# Nanobody design against a Caldilineaceae VapC ribonuclease

The binder covered a mostly helical surface of ribonuclease VapC from Caldilineaceae, where small nonpolar side chains and an aromatic loop lay among acidic and basic residues. All structures and binding effects described here were computed, and none were measured.

Target sequence: MGFLIDSAVLIAVERERISLDKITADLTDHPLAMSAITASELLHGVHRAKEAPIRHKRANFVDYLLGLFPVIPVDLEVARIHAVLWAGLAERGEQIGAHDLLIAATARSLNYGVVTFYVREFERIPNLTIYNPAAS

Starting nanobody: EVQLLESGGGLVQPGGSLRLSCAASGRTDRTLFMAWFRQAPGKERELVSEIIGEGLTNYADSVKGRFTISRDNSKNTLYLQMNSLKPEDTAVYYCNAVIRLGGPWDDYWGQGTLVTVSS

A model of the two together, with the target as the first chain:
Amino acid sequence: MGFLIDSAVLIAVERERISLDKITADLTDHPLAMSAITASELLHGVHRAKEAPIRHKRANFVDYLLGLFPVIPVDLEVARIHAVLWAGLAERGEQIGAHDLLIAATARSLNYGVVTFYVREFERIPNLTIYNPAAS
Amino acid sequence: EVQLLESGGGLVQPGGSLRLSCAASGRTDRTLFMAWFRQAPGKERELVSEIIGEGLTNYADSVKGRFTISRDNSKNTLYLQMNSLKPEDTAVYYCNAVIRLGGPWDDYWGQGTLVTVSS
């Protein structure tokens, strides 16, 4: 099975707070990708950088990631899964962030897990495998 | 808008202790990093300690065993307990957070609190 890496983990890699090499070693033989939502979050962060040197450094890193990992689009199959997950959460009186729900639906459409620091958030999604790179 | 306010700095003798606090005010969605940085005169700002995600902590080698980072989520406050202080710890200490507030992950910085370690 493969894994989608969320933006928080990729930002932690950019800031050299966690090793991308460690993640790939722990997930040897697992394809790694990102959702289009994650790509949007990273690119938005580039455009939000106020100082040009910071913006250029961030842009270079995001461009590197976009070349390294496949970016999975939000298509109709993802939308159908998203709607089912969203309705189920509403019935249980639970909430998850809108972007996180789209990421989870994308992972479910591929039978992929998610690499994230936010285990409690993604645990609300049934049948979703979660890898936390912050766990020992 | 998120604002970070440091407190707890001051003058202390070598071997002494201080506890820094960083109160986050305003609406926060999700926090990736909460961190302490310091900048000594004529030096670049350096990472002292951090909490990543739900609990991974890191420390600069120069402070390991002497400093302890912690977080009180009920008060939305980050702490740095600084023990066995040395003159080399003299710096302005800055609170940093990388937070999502309804949008992208943005950096927020406090204004700093001065720690002076001198006899």

Numbering runs sequentially along each chain and follows no antibody scheme. At the start, binder Leu32 in CDR1 and Trp105 in CDR3 rested against target Ala8 and Ile11. Binder Arg30 and Arg100 paired with acidic target residues, while binder Glu50 and Asp107 paired with target Arg17 and Arg15, respectively. This design was the first incumbent, the best so far on which each trial was built.

## Trial 1

For F33S+P104V+D106F+D107T, the model expected binding to fall sharply. Binder Phe33 had lain against target Ala12 and Arg17, and binder Pro104 against target His44 and Arg48. The changes also removed two CDR3 carboxylates, one paired with target Arg15. The variant could not be placed reliably, so lost packing and charge pairing were only inferred causes.

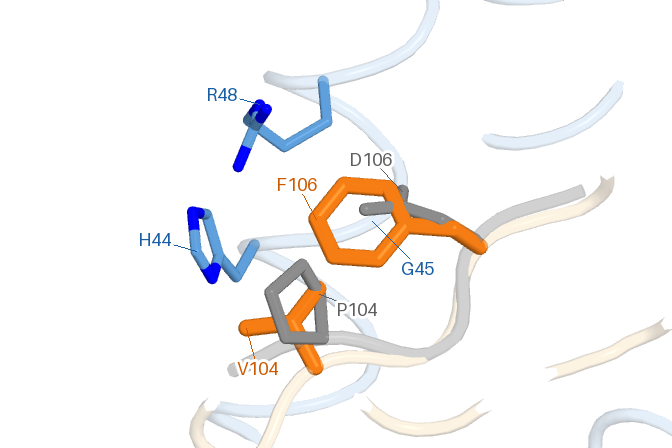
P104V and D106F beside target His44, Gly45 and Arg48, with old side chains in gray, new ones in orange and target residues in blue. Only one of the repeated predictions is pictured each time, with dashes for its possible hydrogen bonds; the text follows the consensus of the predictions, so the two can differ.

## Trial 2

The binder bearing L32R+L56T+D106E+D107N was predicted to engage the target far less tightly than the incumbent. No dependable pose emerged. Binder Leu32 had sat among target Ala8, Ile11 and Phe117, a nonpolar setting probably ill suited to arginine. Neutral binder Asn107 also could not preserve the salt bridge to target Arg15.

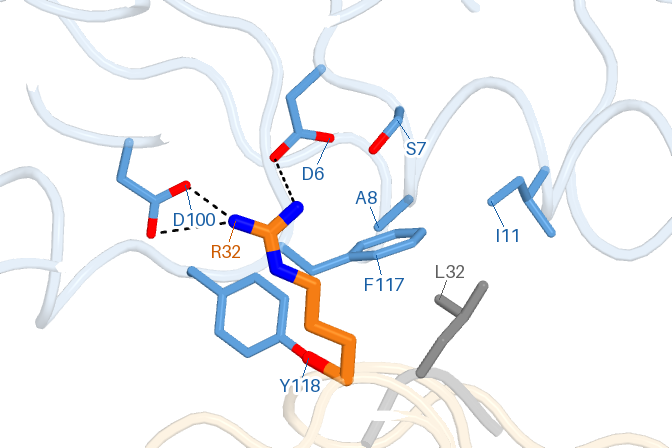
L32R with target Ala8, Ile11, Phe117 and Tyr118.

## Trial 3

Evaluated F33L+E50Y+L56F+D106Y. This binder was predicted to bind more weakly than the incumbent, and its placement was uncertain. Target Arg17 had met both the ring of binder Phe33 and the charge of binder Glu50. Removing both partners may have cost more than the new aromatic side chains could return.

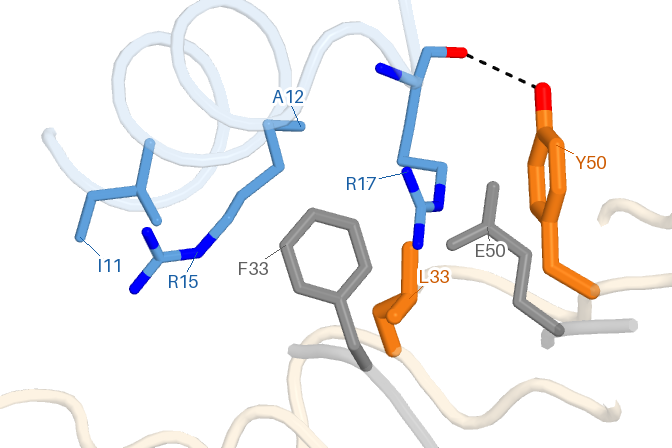
F33L and E50Y with target Ile11, Ala12, Arg15 and Arg17.

## Trial 4

In the model, the W105Q variant engaged the target less strongly than the incumbent did. Binder Trp105 had hydrogen-bonded to target Ser7 and covered target Ala8, Ile11 and Tyr118. The smaller, polar glutamine presumably could not replace that broad ring in this setting, although there was no trustworthy pose to confirm it.

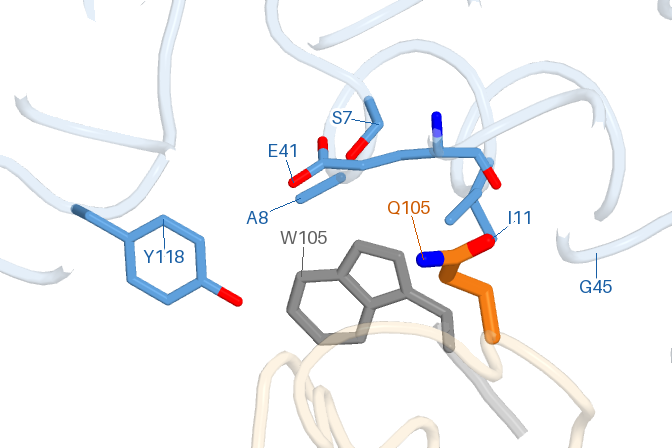
W105Q with target Ser7, Ala8, Ile11 and Tyr118.

## Trial 5

For T31L+I52L+L56P+D107Y, the model expected a large drop in binding. Binder Ile52 and Leu56 had touched target Phe117 and Ala134, respectively, and binder Thr31 had made a backbone hydrogen bond with target Tyr118. Proline may have distorted CDR2, and tyrosine removed the charge facing target Arg15. With no clear pose, these effects could not be separated.

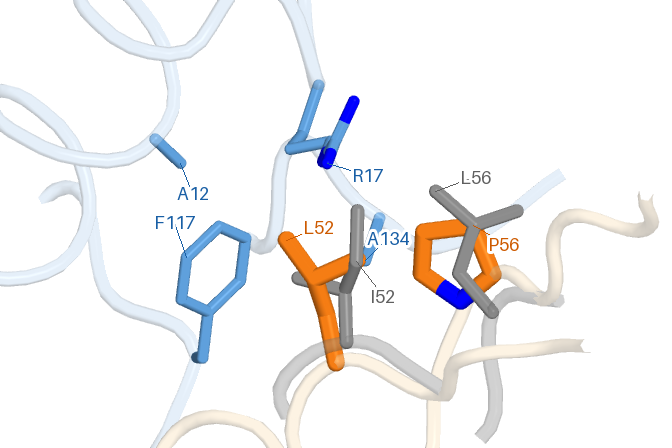
I52L and L56P with target Ala12, Arg17, Phe117 and Ala134.

## Trial 6

The binder bearing F33E+I52V+R100K+P104R was expected to hold the target less tightly than the incumbent. Its position on the target was unresolved. Binder Arg100 had bridged target Glu41 and Asp100, and lysine kept that charge without the forked head group. Glutamate at binder position 33 also gave up aromatic packing against target Ala12 and Arg17. Either loss could have contributed.

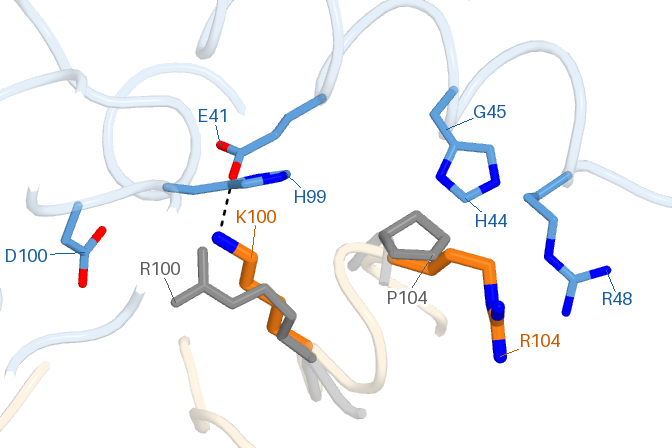
R100K and P104R with target Glu41, His44, Arg48 and Asp100.

## Trial 7

Evaluated L32V+V98L+R100H+W105Q. This binder was predicted to bind far more strongly than the incumbent and replaced it, carrying all four changes forward.

Binder Val32 kept target Ala8 and Phe117 but let go of Ile11. Binder Leu98, longer than the valine that had only grazed target Arg15, now lay against both that residue and target Ile11. Binder His100 traded the arginine's salt bridges for contact with target Ala8 and Tyr118, while binder Gln105 made a backbone hydrogen bond with target Arg58, as did binder Gly103. Binder Asp106 paired with target Arg15, Lys57 and Arg58, though it also approached the like-charged target Glu14.

W105Q had lost on its own. Here the new leucine and histidine covered much of the tryptophan's former surface, which plausibly made the ring dispensable. No single change could be credited.

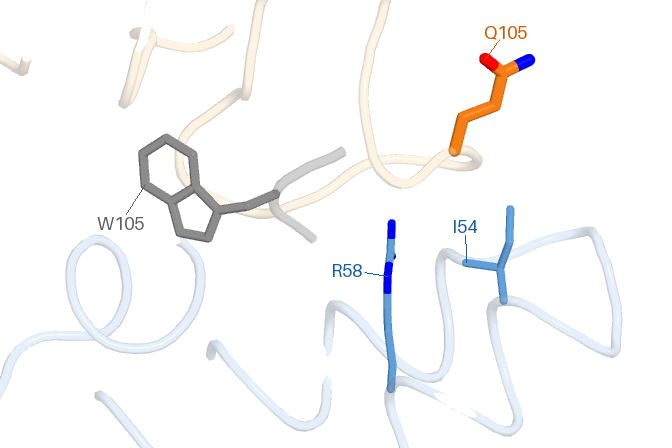
W105Q with target Ile54 and Arg58, the old binder laid onto the new pose.

## Trial 8

As modelled, the G103S variant engaged the target less strongly than the new incumbent did. Binder Ser103 lost the glycine's backbone hydrogen bond with target Arg58 and only brushed target Arg48. More distant contacts with target Phe117 and Tyr118 also disappeared, suggesting that a side chain here disturbed how the whole binder sat.

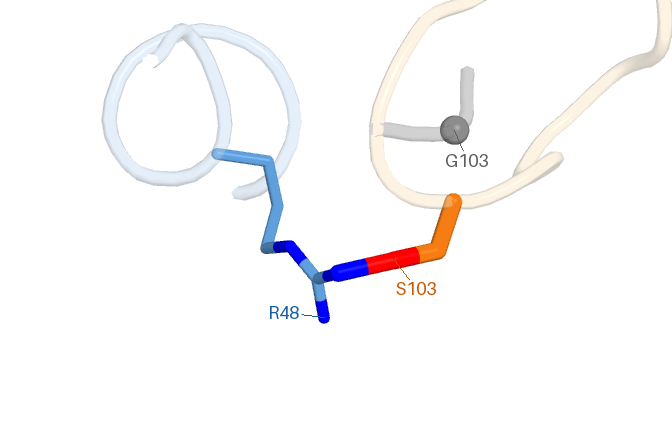
G103S with target Arg48, the old binder superimposed on the new pose.

## Trial 9

For T31E+A35V+E50Q+L98M, the model expected binding to fall steeply. It offered no reliable complex. Binder Gln50 lacked the charge that had paired with target Arg17, and flexible methionine may have fitted target Ile11 and Arg15 less well than binder Leu98 had.

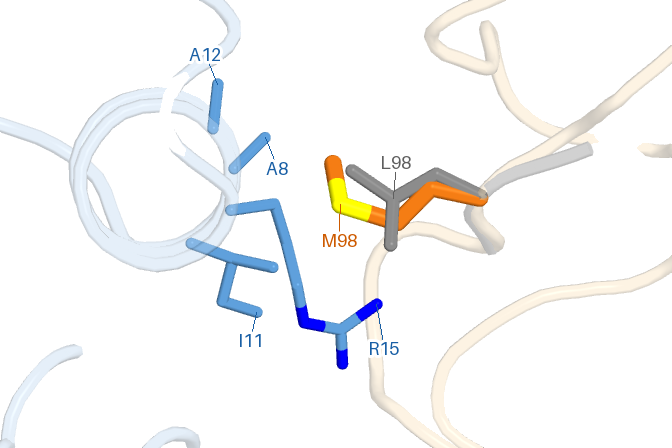
L98M with target Ala8, Ile11, Ala12 and Arg15.

## Trial 10

The binder bearing V32R+L98S+G102F+D106S was predicted to engage the target much less tightly than the incumbent. Binder Val32 and Leu98, which had covered target Ala8 and Ile11, became charged and polar, respectively. Binder Ser106 could not keep the salt bridges to target Arg15, Lys57 and Arg58. Both packing and charge pairing probably suffered, but the pose was too uncertain to tell.

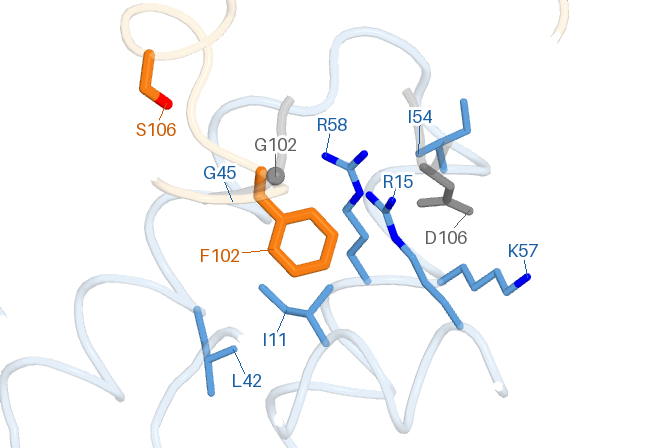
G102F and D106S with target Ile11, Arg15, Lys57 and Arg58.

## Trial 11

Evaluated R30K+V32K+G103D+D106H. Computed binding was far weaker than the incumbent's, with no settled pose. Binder Lys32 put a charge where valine had met target Ala8 and Phe117. The binder also lost Gly103, already sensitive to serine, and the Asp106 carboxylate that had faced the target's basic residues. Each was a plausible liability.

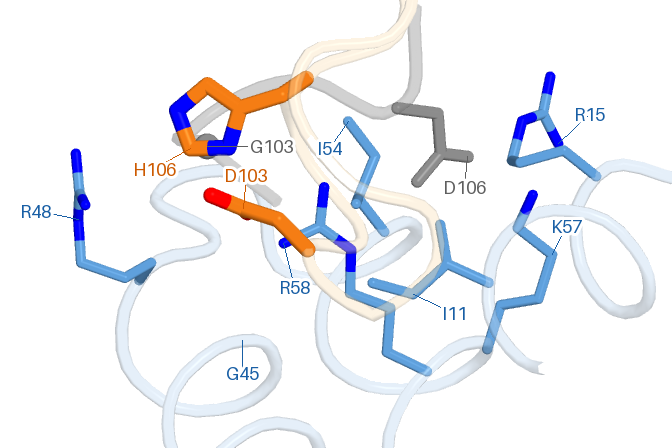
D106H and G103D with target Arg15, Arg48, Lys57 and Arg58, the variant laid onto the earlier design's pose.

## Trial 12

The P104R variant was predicted to engage the target more strongly than the incumbent did, and the change was kept. Binder Pro104 had only skimmed the target around Arg48, whereas arginine packed against that residue despite their shared charge. The pose shifted: binder Val32 moved from target Phe117 onto Ile11 and Ala12, and binder Arg30 took over from Thr31 in making a backbone hydrogen bond with target Tyr118. The added packing and new seating may have outweighed the repulsion. The same change had been part of a losing set in trial 6, on a different parent.

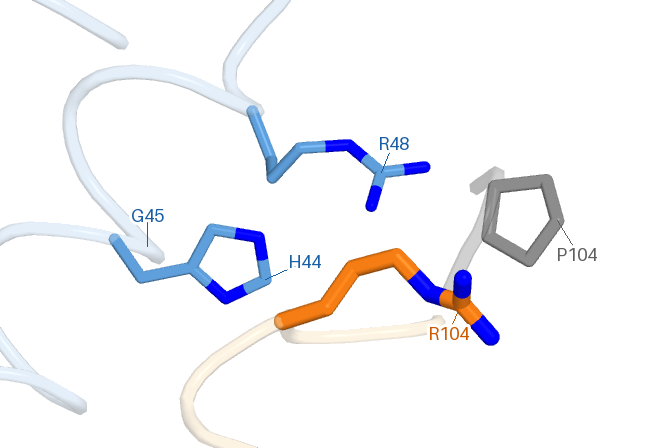
P104R with target His44, Gly45 and Arg48, the old binder overlaid on the new pose.

## Trial 13

For R30K, the model expected binding to fall. Binder Lys30 retained the arginine's contacts with target Asp100 and Tyr118 and even added a salt bridge to target Glu121, so local contacts did not explain the result. The cost may have lain elsewhere, as binder Val32 left target Ile11 and binder His100 left target Ala8 and Tyr118.

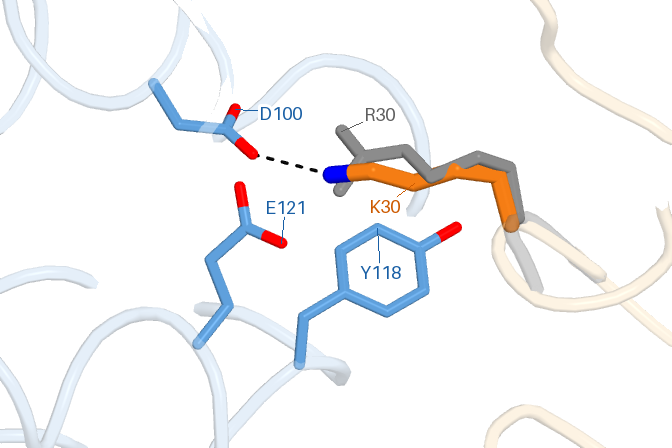
R30K with target Asp100, Tyr118 and Glu121.

## Trial 14

The binder bearing G103A was computed to engage the target far less tightly than the incumbent. Binder Gly103 had made only glancing contacts, and alanine added packing and a backbone hydrogen bond with target His44. Despite this and other gains, binder Val32 lost target Ile11, binder Leu98 lost target Arg15, and binder Arg30 lost its backbone hydrogen bond with target Tyr118. As with serine, a small side chain here seemed to unsettle distant contacts, perhaps because the loop needed glycine's backbone freedom.

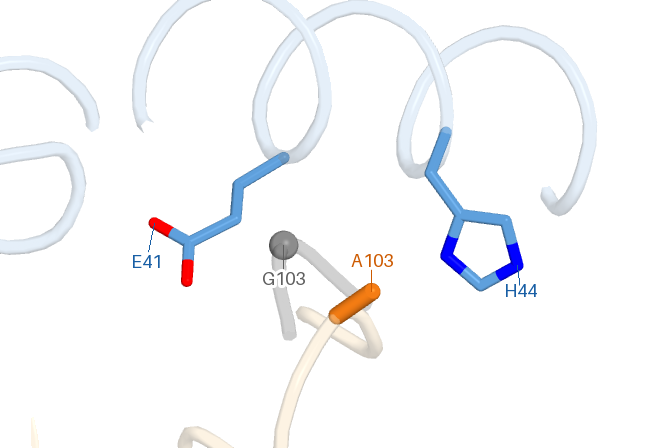
G103A with target Glu41 and His44.

## Trial 15

Evaluated D29S+L98I+G102I+G103Y. This binder was predicted to bind far more weakly than the incumbent and could not be positioned with confidence. Binder Gly102 had made a backbone hydrogen bond with target His44, and binder Leu98 had leaned on target Arg15. Bulky replacements for both glycines probably crowded or reshaped CDR3.

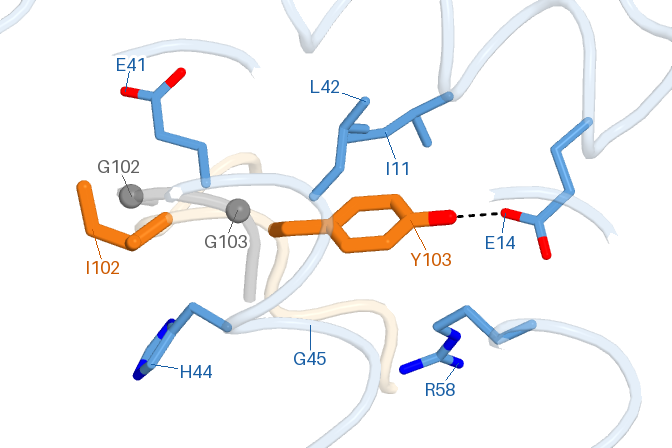
G103Y and G102I with target Ile11, Glu41, His44 and Gly45.

## Trial 16

In the prediction, the E54G+G55E+L56K+L101S variant engaged the target more strongly than the incumbent did, and all four changes were kept. Binder Glu55 rested on target Ala134, which glycine had hardly reached. Binder Lys56 stayed against that alanine but lost the leucine's backbone hydrogen bond to it and its contact with target Ile18, which binder Ile52 picked up.

Binder position 54 had no steady contact before or after, and binder Ser101 only grazed target His44. Binder His100 switched from packing against target Tyr118 to hydrogen bonding with it. These exchanges did not single out a cause for the gain.

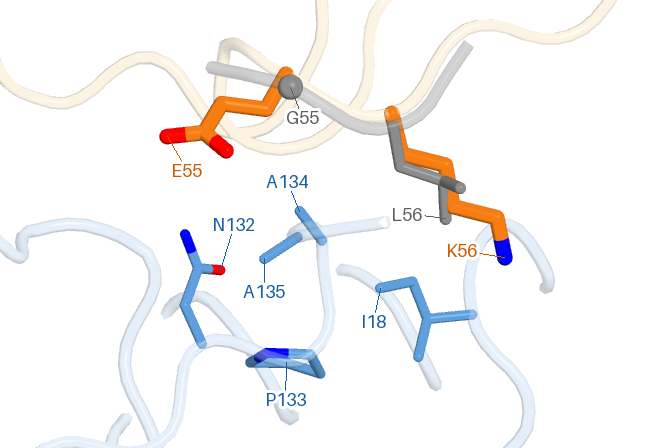
L56K and G55E with target Ile18, Asn132, Pro133, Ala134 and Ala135.

## The resulting design

The best design overall came from trial 16 and carried L32V+E54G+G55E+L56K+V98L+R100H+L101S+P104R+W105Q. Its interface was modelled with confidence, and its predicted binding was far stronger than that of the starting nanobody.

Final sequence: EVQLLESGGGLVQPGGSLRLSCAASGRTDRTVFMAWFRQAPGKERELVSEIIGGEKTNYADSVKGRFTISRDNSKNTLYLQMNSLKPEDTAVYYCNALIHSGGRQDDYWGQGTLVTVSS

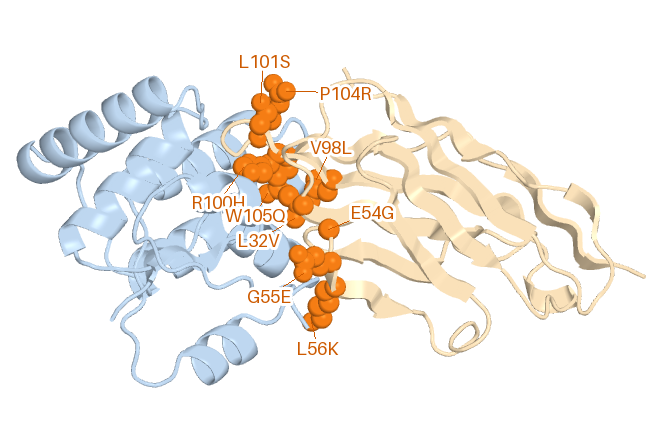
The whole final complex, with the target in pale blue, the binder in pale orange and side chains that differ from the start as orange spheres.

## What the predictions favored

Over target Ala8, Ile11 and Ala12 and the neighboring Arg15, the predictions favored aliphatic side chains at binder positions 32 and 98, with histidine at 100 reaching target Tyr118. Binder Gln105 was favored only in that company, and it ended by hydrogen bonding to target Glu14 and Arg15. Aromatic Phe33 and aliphatic Ile52 of the binder extended the packing across target Arg17, Ile18 and Phe117.

Around this core, the favored designs kept complementary charges: binder Arg30 against target Asp100 and Glu121, binder Glu50 against target Arg17, and binder Asp107 against target Arg15. Single changes supported arginine over lysine at binder position 30, arginine over proline at 104, and glycine over serine or alanine at 103.

The predictions argued most directly against adding a side chain at binder position 103, or removing binder Trp105 without covering its patch another way. They also disfavored binders with a positive charge at 32, bulk at 102, or a replacement for Phe33, Glu50 or Asp107, although those changes were only tried alongside others.